Engineer: A phenylalanine stands out in this site, with binder helices and a loop gathered around it. It belongs to our target, a mitochondrial pentatricopeptide repeat-containing protein from Capsicum baccatum.

The target sequence is: MHRTVMNRLCKSGHTQKALSLLRLMEQENTKPDVYKYNIVIDALCKDANLHAAINLMNEMKQKGIPPDVVTYSSLIDGLCKLGQCEKVRTLFFEMVNLNIYPNVNTFNILIDGLCKEMKVQDAEEVMKHMV

The starting minibinder is: SMADMPPADQKEMRKNLKKAEKILNSIEKLLDELAPTMSLSSLKRLLDIAQIILVIAQLVGQDASYAERLIAQAERAIAEAEQ

Predicted complex (target, then binder):
Amino acid sequence: MHRTVMNRLCKSGHTQKALSLLRLMEQENTKPDVYKYNIVIDALCKDANLHAAINLMNEMKQKGIPPDVVTYSSLIDGLCKLGQCEKVRTLFFEMVNLNIYPNVNTFNILIDGLCKEMKVQDAEEVMKHMV
Amino acid sequence: SMADMPPADQKEMRKNLKKAEKILNSIEKLLDELAPTMSLSSLKRLLDIAQIILVIAQLVGQDASYAERLIAQAERAIAEAEQ
Repeated sequence: MHRTVMNRLCKSGHTQKALSLLRLMEQENTKPDVYKYNIVIDALCKDANLHAAINLMNEMKQKGIPPDVVTYSSLIDGLCKLGQCEKVRTLFFEMVNLNIYPNVNTFNILIDGLCKEMKVQDAEEVMKHMV
Repeated sequence: SMADMPPADQKEMRKNLKKAEKILNSIEKLLDELAPTMSLSSLKRLLDIAQIILVIAQLVGQDASYAERLIAQAERAIAEAEQ
């Protein structure tokens, strides 16, 4: 029940309402699982609110709900789209060091996002050398 | 490892790594000429990207030599810029 409602809210752009539902579960002594956290984290990343998404992942850790490959992939995708390569590297190495094996989707997000960033870098460097 | 993936995923991964290899090779050809004039932040960003590609290729058991070459090249350029 909660998963379906949260999914609909995120797809319709009501991320704050999905977060409020997550908080309501906690008030009813229902511990959210990783899947419910991932729905909200992904919605926050798509809203480009990466600060809130990272804070929510840290909350998961503090509550003993380990982030999984979906958690990291959502954050990496959001960071790639903002061109924050150092943060992408940090999260990717963290997931590998924690033995959270990247799946094909994770690798595709990284390769495609980083390749686009490199192409922009090439154009910028050529422009600097034009007279 | 690449062999641990379904065949469709293996094909897609090989395609994406080949794309990355082509881009990194193109940058390698230009970097010695451009590096003296590149910003330190641009060089460090390139190093971050190459390091990520290296680990991906290693994790799936594919050739990573192109990424290793670019990393060494970028590290030399960064060291020069920091002097």

Analyst: That is target Phe107, on a hydrophobic strip that includes Phe92, Ile111, Leu114 and Met118. Every structure and binding outcome here is a computational prediction, not a measurement.

Engineer: The mutations are all in the binder. What does Asp48 to Thr, in helix 2, do?

Analyst: Computed binding goes up, and Thr48 is carried forward. Asp48 rests against target Cys85 and forms a salt bridge with Arg89. Threonine still touches both, trading the bridge for hydrogen bonds to target Glu86 and Arg89, and binder Gln51 also bonds to Arg89. A small, neutral polar group may suit a spot flanked by opposite charges.

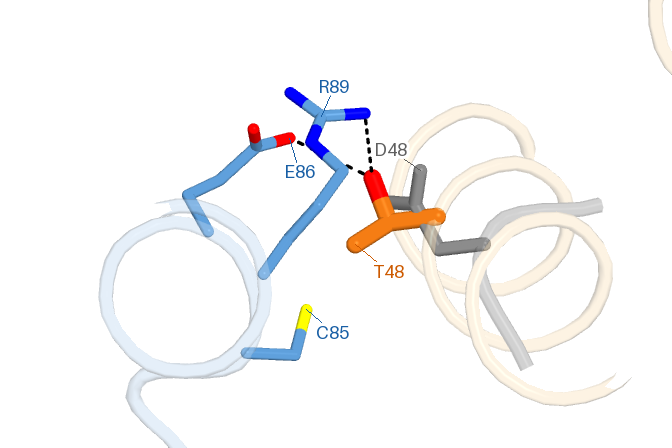
Binder Asp48 (gray) to Thr (orange), with target Cys85, Glu86 and Arg89 in blue. The close-ups each come from a single predicted structure, whose polar contacts are dashed; the discussion ignores those that don't recur across predictions.

Engineer: And Ile56 to Phe, further along that helix?

Analyst: Against the best design so far, computed binding goes down. Isoleucine sits among target Phe92, Phe107, Leu110 and Ile111. The ring gives up Ile111 for Pro102 and Thr106, and the binder shifts, suggesting a poor fit for the extra bulk.

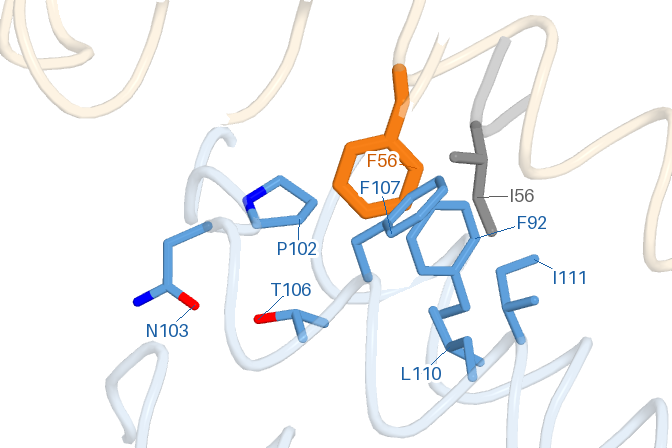
Binder Ile56 to Phe among target Phe92, Phe107, Leu110 and Ile111.

Engineer: What about Ile52 to Arg, a turn earlier?

Analyst: Computed binding goes down sharply. Ile52 lies against target Arg89, Phe92, Leu110 and Leu114, whereas the arginine variant cannot be placed reliably. A positive charge is probably unwelcome in that largely hydrophobic patch.

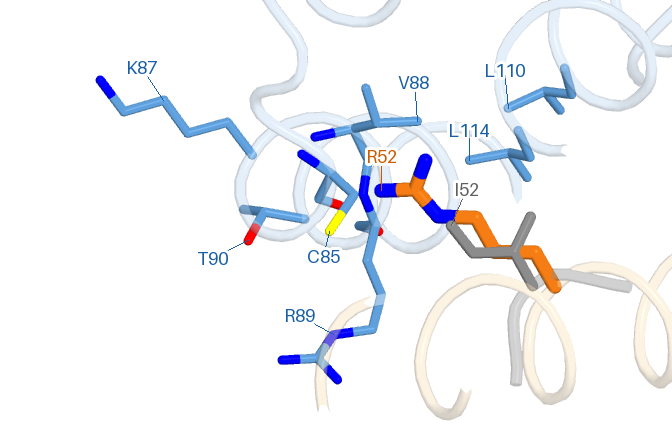
Binder Ile52 to Arg, overlaid on the earlier pose, with target Arg89, Leu110 and Leu114.

Engineer: How does Glu33 to Ile, in helix 1, fare?

Analyst: It takes computed binding down. Neither side chain holds a lasting contact with the target. Binder Thr37 and Met38 gain contacts while Leu59 loses target Pro102, which leaves no clear explanation.

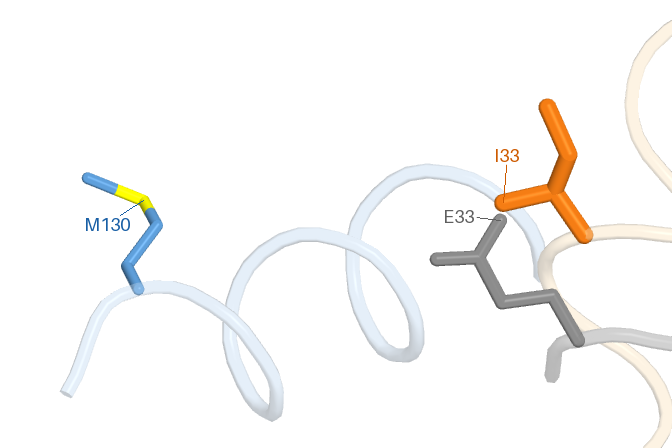
Binder Glu33 to Ile near target Met130.

Engineer: Asp9 to His, early in that helix?

Analyst: Computed binding goes a long way down. Aspartate leans on target Val104, but histidine finds no stable partner. The binder moves, and its Glu12 loses a hydrogen bond to target Asn108. Aspartate often stabilizes the start of a helix, so it may help seat this end.

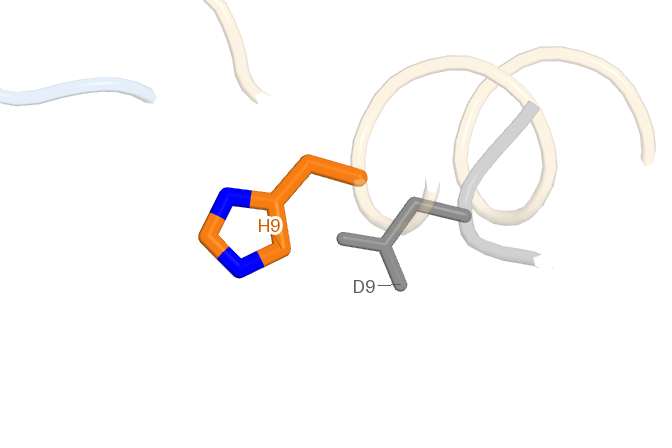
Binder Asp9 to His, with the old binder overlaid on the new pose.

Engineer: What happens with Leu59 to Ala, in helix 2?

Analyst: This step sends computed binding steeply down. Leucine reaches target Val96, Pro102 and Phe107. Alanine keeps none of them, and the pose changes. It is probably too short to fill that hydrophobic corner.

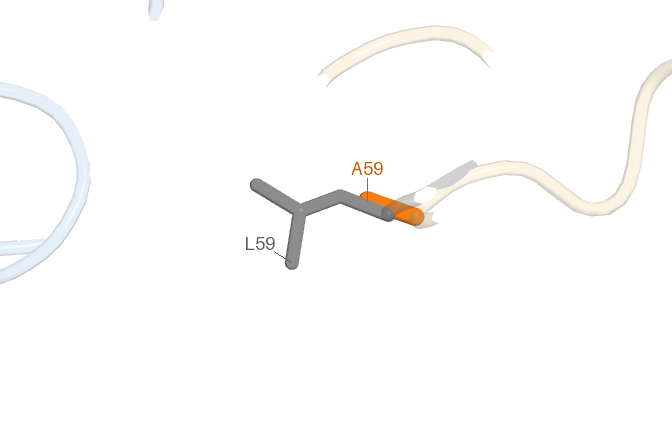
Binder Leu59 to Ala, with the old binder superimposed on the new pose.

Engineer: And Arg45 to Ala, toward the other end of helix 2?

Analyst: Down goes computed binding, by a wide margin. Arginine lies against target Cys85, while alanine only grazes Cys85, Leu114 and Glu117. The binder repositions, losing contacts as far away as target Val104. Arginine's reach may matter, as may its charge near Glu117, though the best design so far shows no salt bridge there.

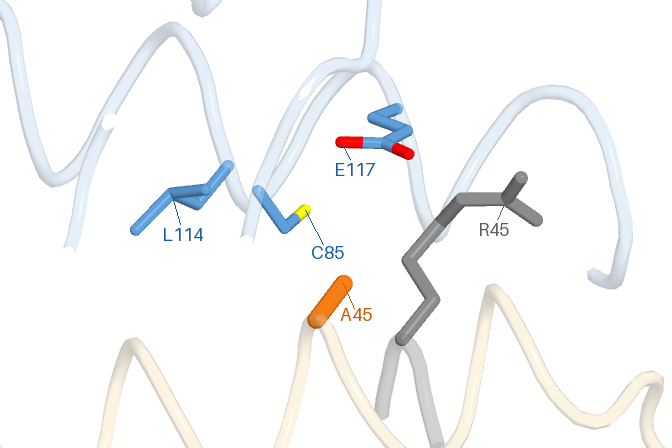
Binder Arg45 to Ala beside target Cys85, Leu114 and Glu117.

Engineer: What does Ile52 to Lys give?

Analyst: Computed binding goes far down. Isoleucine's seat against target Phe92, Leu110 and Leu114 gives way to an uncertain placement, as with arginine. Both results suggest that this mid-helix position cannot bury a positive charge.

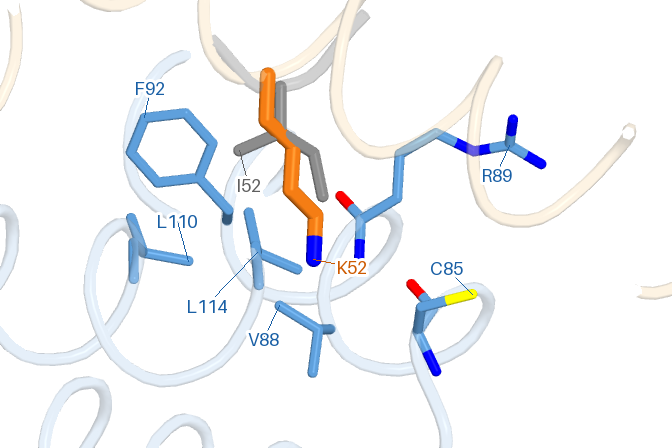
Binder Ile52 to Lys, overlaid on the earlier pose, with target Phe92, Leu110 and Leu114.

Engineer: How about Ile49 to Leu, also in helix 2?

Analyst: That drives computed binding down heavily. Isoleucine touches target Leu114 and Met118, but leucine keeps only Leu114. Binder Thr48 and Gln51 also lose their hydrogen bonds to target Arg89. These side chains are the same size, so the branching pattern seems to matter.

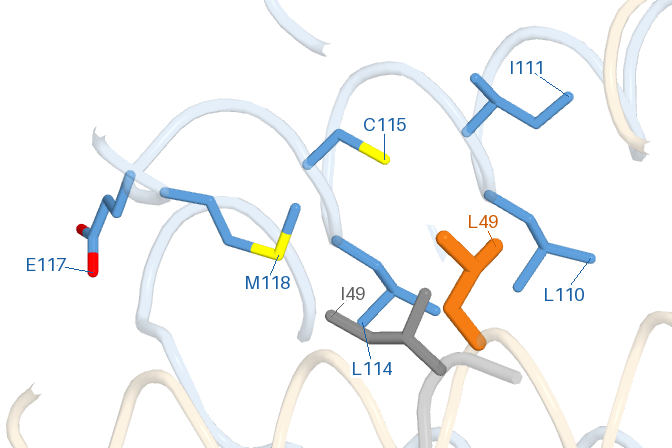
Binder Ile49 to Leu with target Leu114, Glu117 and Met118.

Engineer: Ser26 to Pro, within helix 1?

Analyst: Computed binding goes down a great deal. Neither residue steadily engages the target, but contacts rearrange elsewhere, with binder Ile56 losing target Leu110. Proline lacks the backbone hydrogen that a helix uses for bonding, so it likely distorts the scaffold.

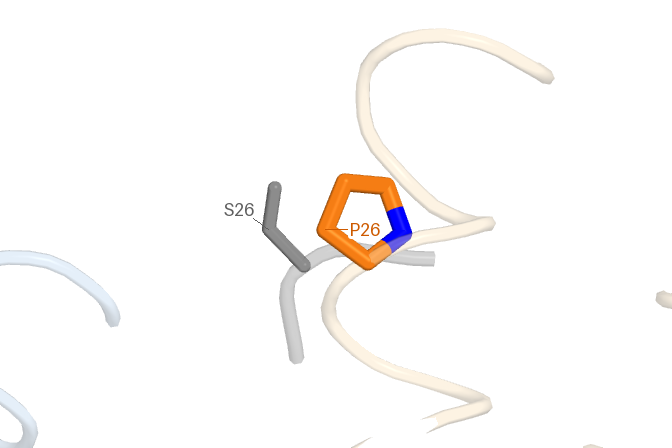
Binder Ser26 to Pro, with no target residue near enough to draw.

Engineer: Back in helix 2, what comes of Thr48 to Trp?

Analyst: Computed binding goes sharply down, so threonine stays. Tryptophan covers target Cys85, Glu86 and Arg89 without making threonine's hydrogen bonds to Glu86 and Arg89. Bulk apparently cannot replace polar bonding here.

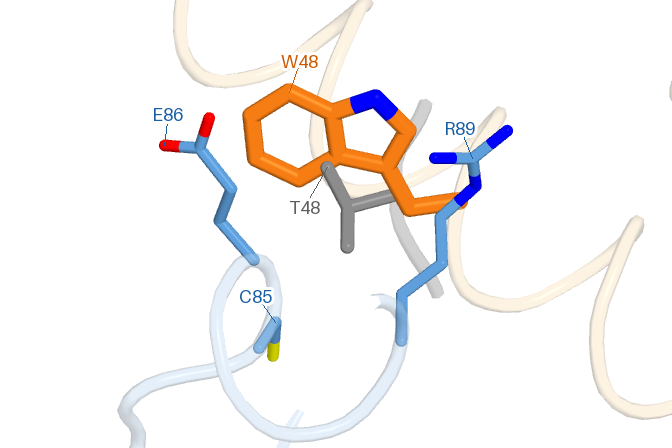
Binder Thr48 to Trp against target Cys85, Glu86 and Arg89.

Engineer: And Met5 to Phe, in the opening loop?

Analyst: Computed binding holds about level, and methionine is retained. It touches target Val104 and Phe107, to which the ring adds Tyr101 and Asn103. Extra contact from a possibly mobile loop seems to bring little.

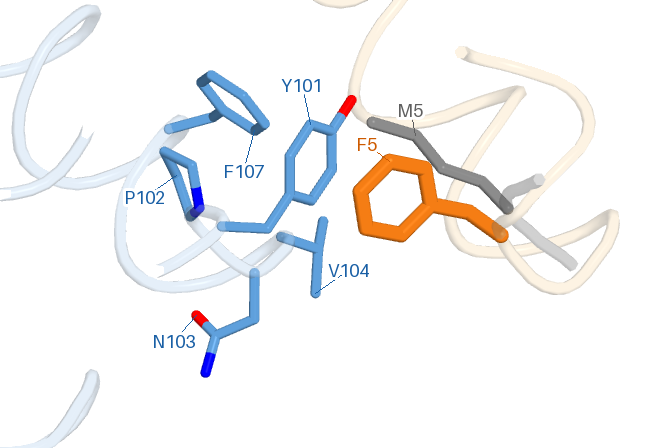
Binder Met5 to Phe near target Tyr101, Asn103, Val104 and Phe107.

Engineer: What about Val55 to Lys, in helix 2?

Analyst: Computed binding goes up, making this the best design so far. Lysine keeps valine's contacts with target Phe92 and Phe93, while binder Ile49 gains target Glu117 and binder Leu59 gains Phe92. Its carbon chain may lie along the rings with the charged tip in water, an option that position 52 probably lacks.

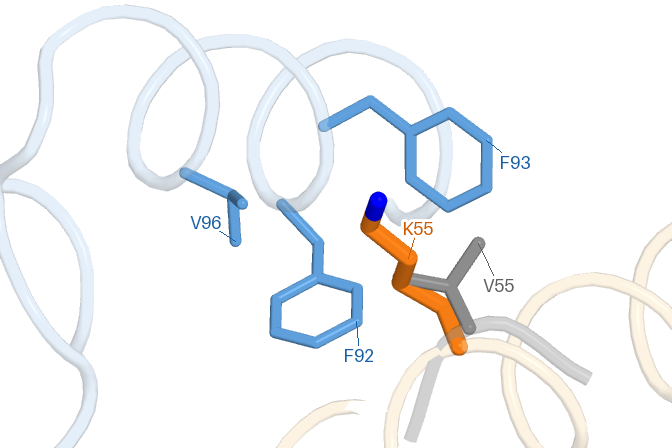
Binder Val55 to Lys beside target Phe92, Phe93 and Val96.

Engineer: How does Glu33 to Leu, in helix 1, compare with that design?

Analyst: It leaves computed binding about unchanged and is not kept. Glutamate brushes target Met130, and leucine has no consistent partner, though other binder residues gain target Gln121 and Asp122. Leucine suits helices better than isoleucine, which might explain the milder result, but the surrounding design differs too.

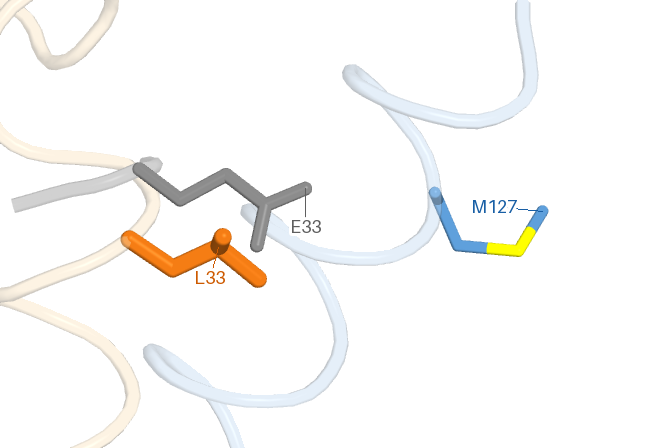
Binder Glu33 to Leu near target Met127.

Engineer: Asn16 to Asp, in the same helix?

Analyst: With this mutation, computed binding goes down. Both side chains touch target Ile111, but aspartate loses the hydrogen bond to Asn108 and brings a negative charge close to target Asp112. The lost bond and the repulsion probably both contribute.

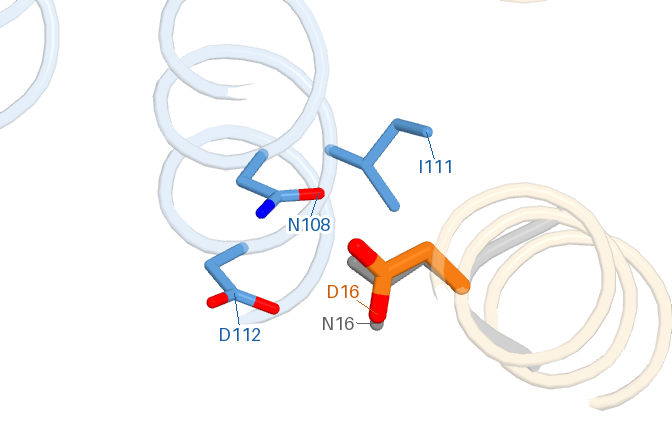
Binder Asn16 to Asp with target Asn108, Ile111 and Asp112.

Engineer: And Leu30 to Met, further along helix 1?

Analyst: Computed binding goes up, and Met30 is kept. Leucine touches target Met127, whereas methionine settles against Met118, Gln121 and Asp122. Its flexible chain may follow this surface better, although contacts are also gained and lost at the binder's other end.

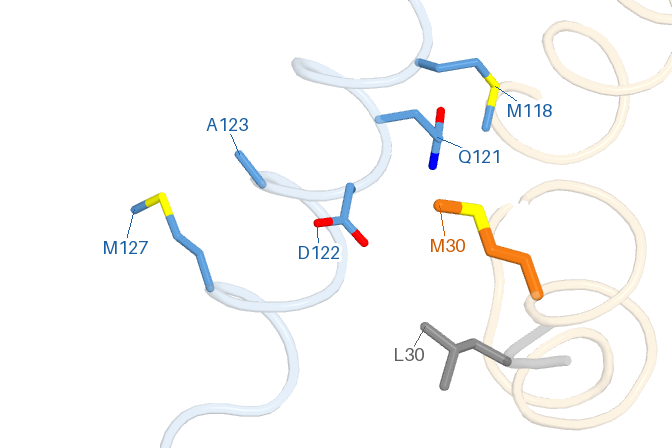
Binder Leu30 to Met with target Met118, Gln121, Asp122 and Met127.

Engineer: Which design is best overall?

Analyst: The one combining Asp48 to Thr, Val55 to Lys and Leu30 to Met. Its computed binding is far above the start, and its interface is predicted with confidence.

Its sequence is: SMADMPPADQKEMRKNLKKAEKILNSIEKMLDELAPTMSLSSLKRLLTIAQIILKIAQLVGQDASYAERLIAQAERAIAEAEQ

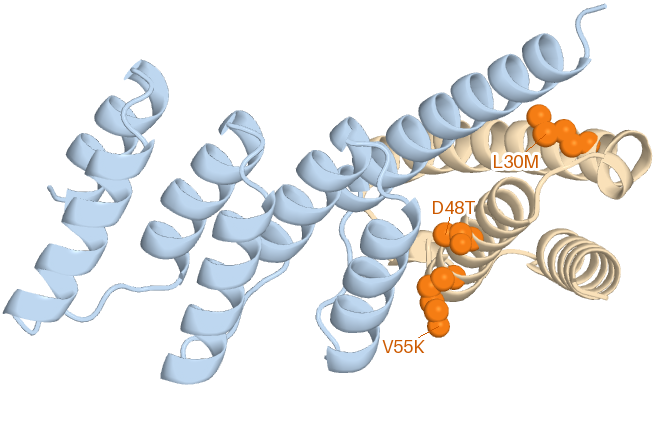
The final complex, with the target pale blue, the binder pale orange and the mutated side chains Thr48, Lys55 and Met30 as orange spheres.

Engineer: So what does this target want from a binder?

Analyst: The predictions favor a closely fitted aliphatic face on helix 2: binder Ile49 against target Leu114 and Met118, Ile52 against Phe92 and Leu114, and Ile56 and Leu59 around Phe107.

At the edges, they favor neutral hydrogen bonders, with binder Thr48 facing target Arg89 and binder Asn16 facing target Asn108. Long, flexible side chains suit other spots: binder Lys55 beside target Phe92 and Phe93, Met30 beside Met118, and Arg45, which in the final model forms salt bridges with target Glu117 and Glu124. They also favor keeping binder Asp9 by target Val104.

The binder changes they argue against are positive charge at 52, negative charge at 16, aromatic bulk at 48 or 56, altered branching at 49, trimming 45 or 59 to alanine, and proline within helix 1.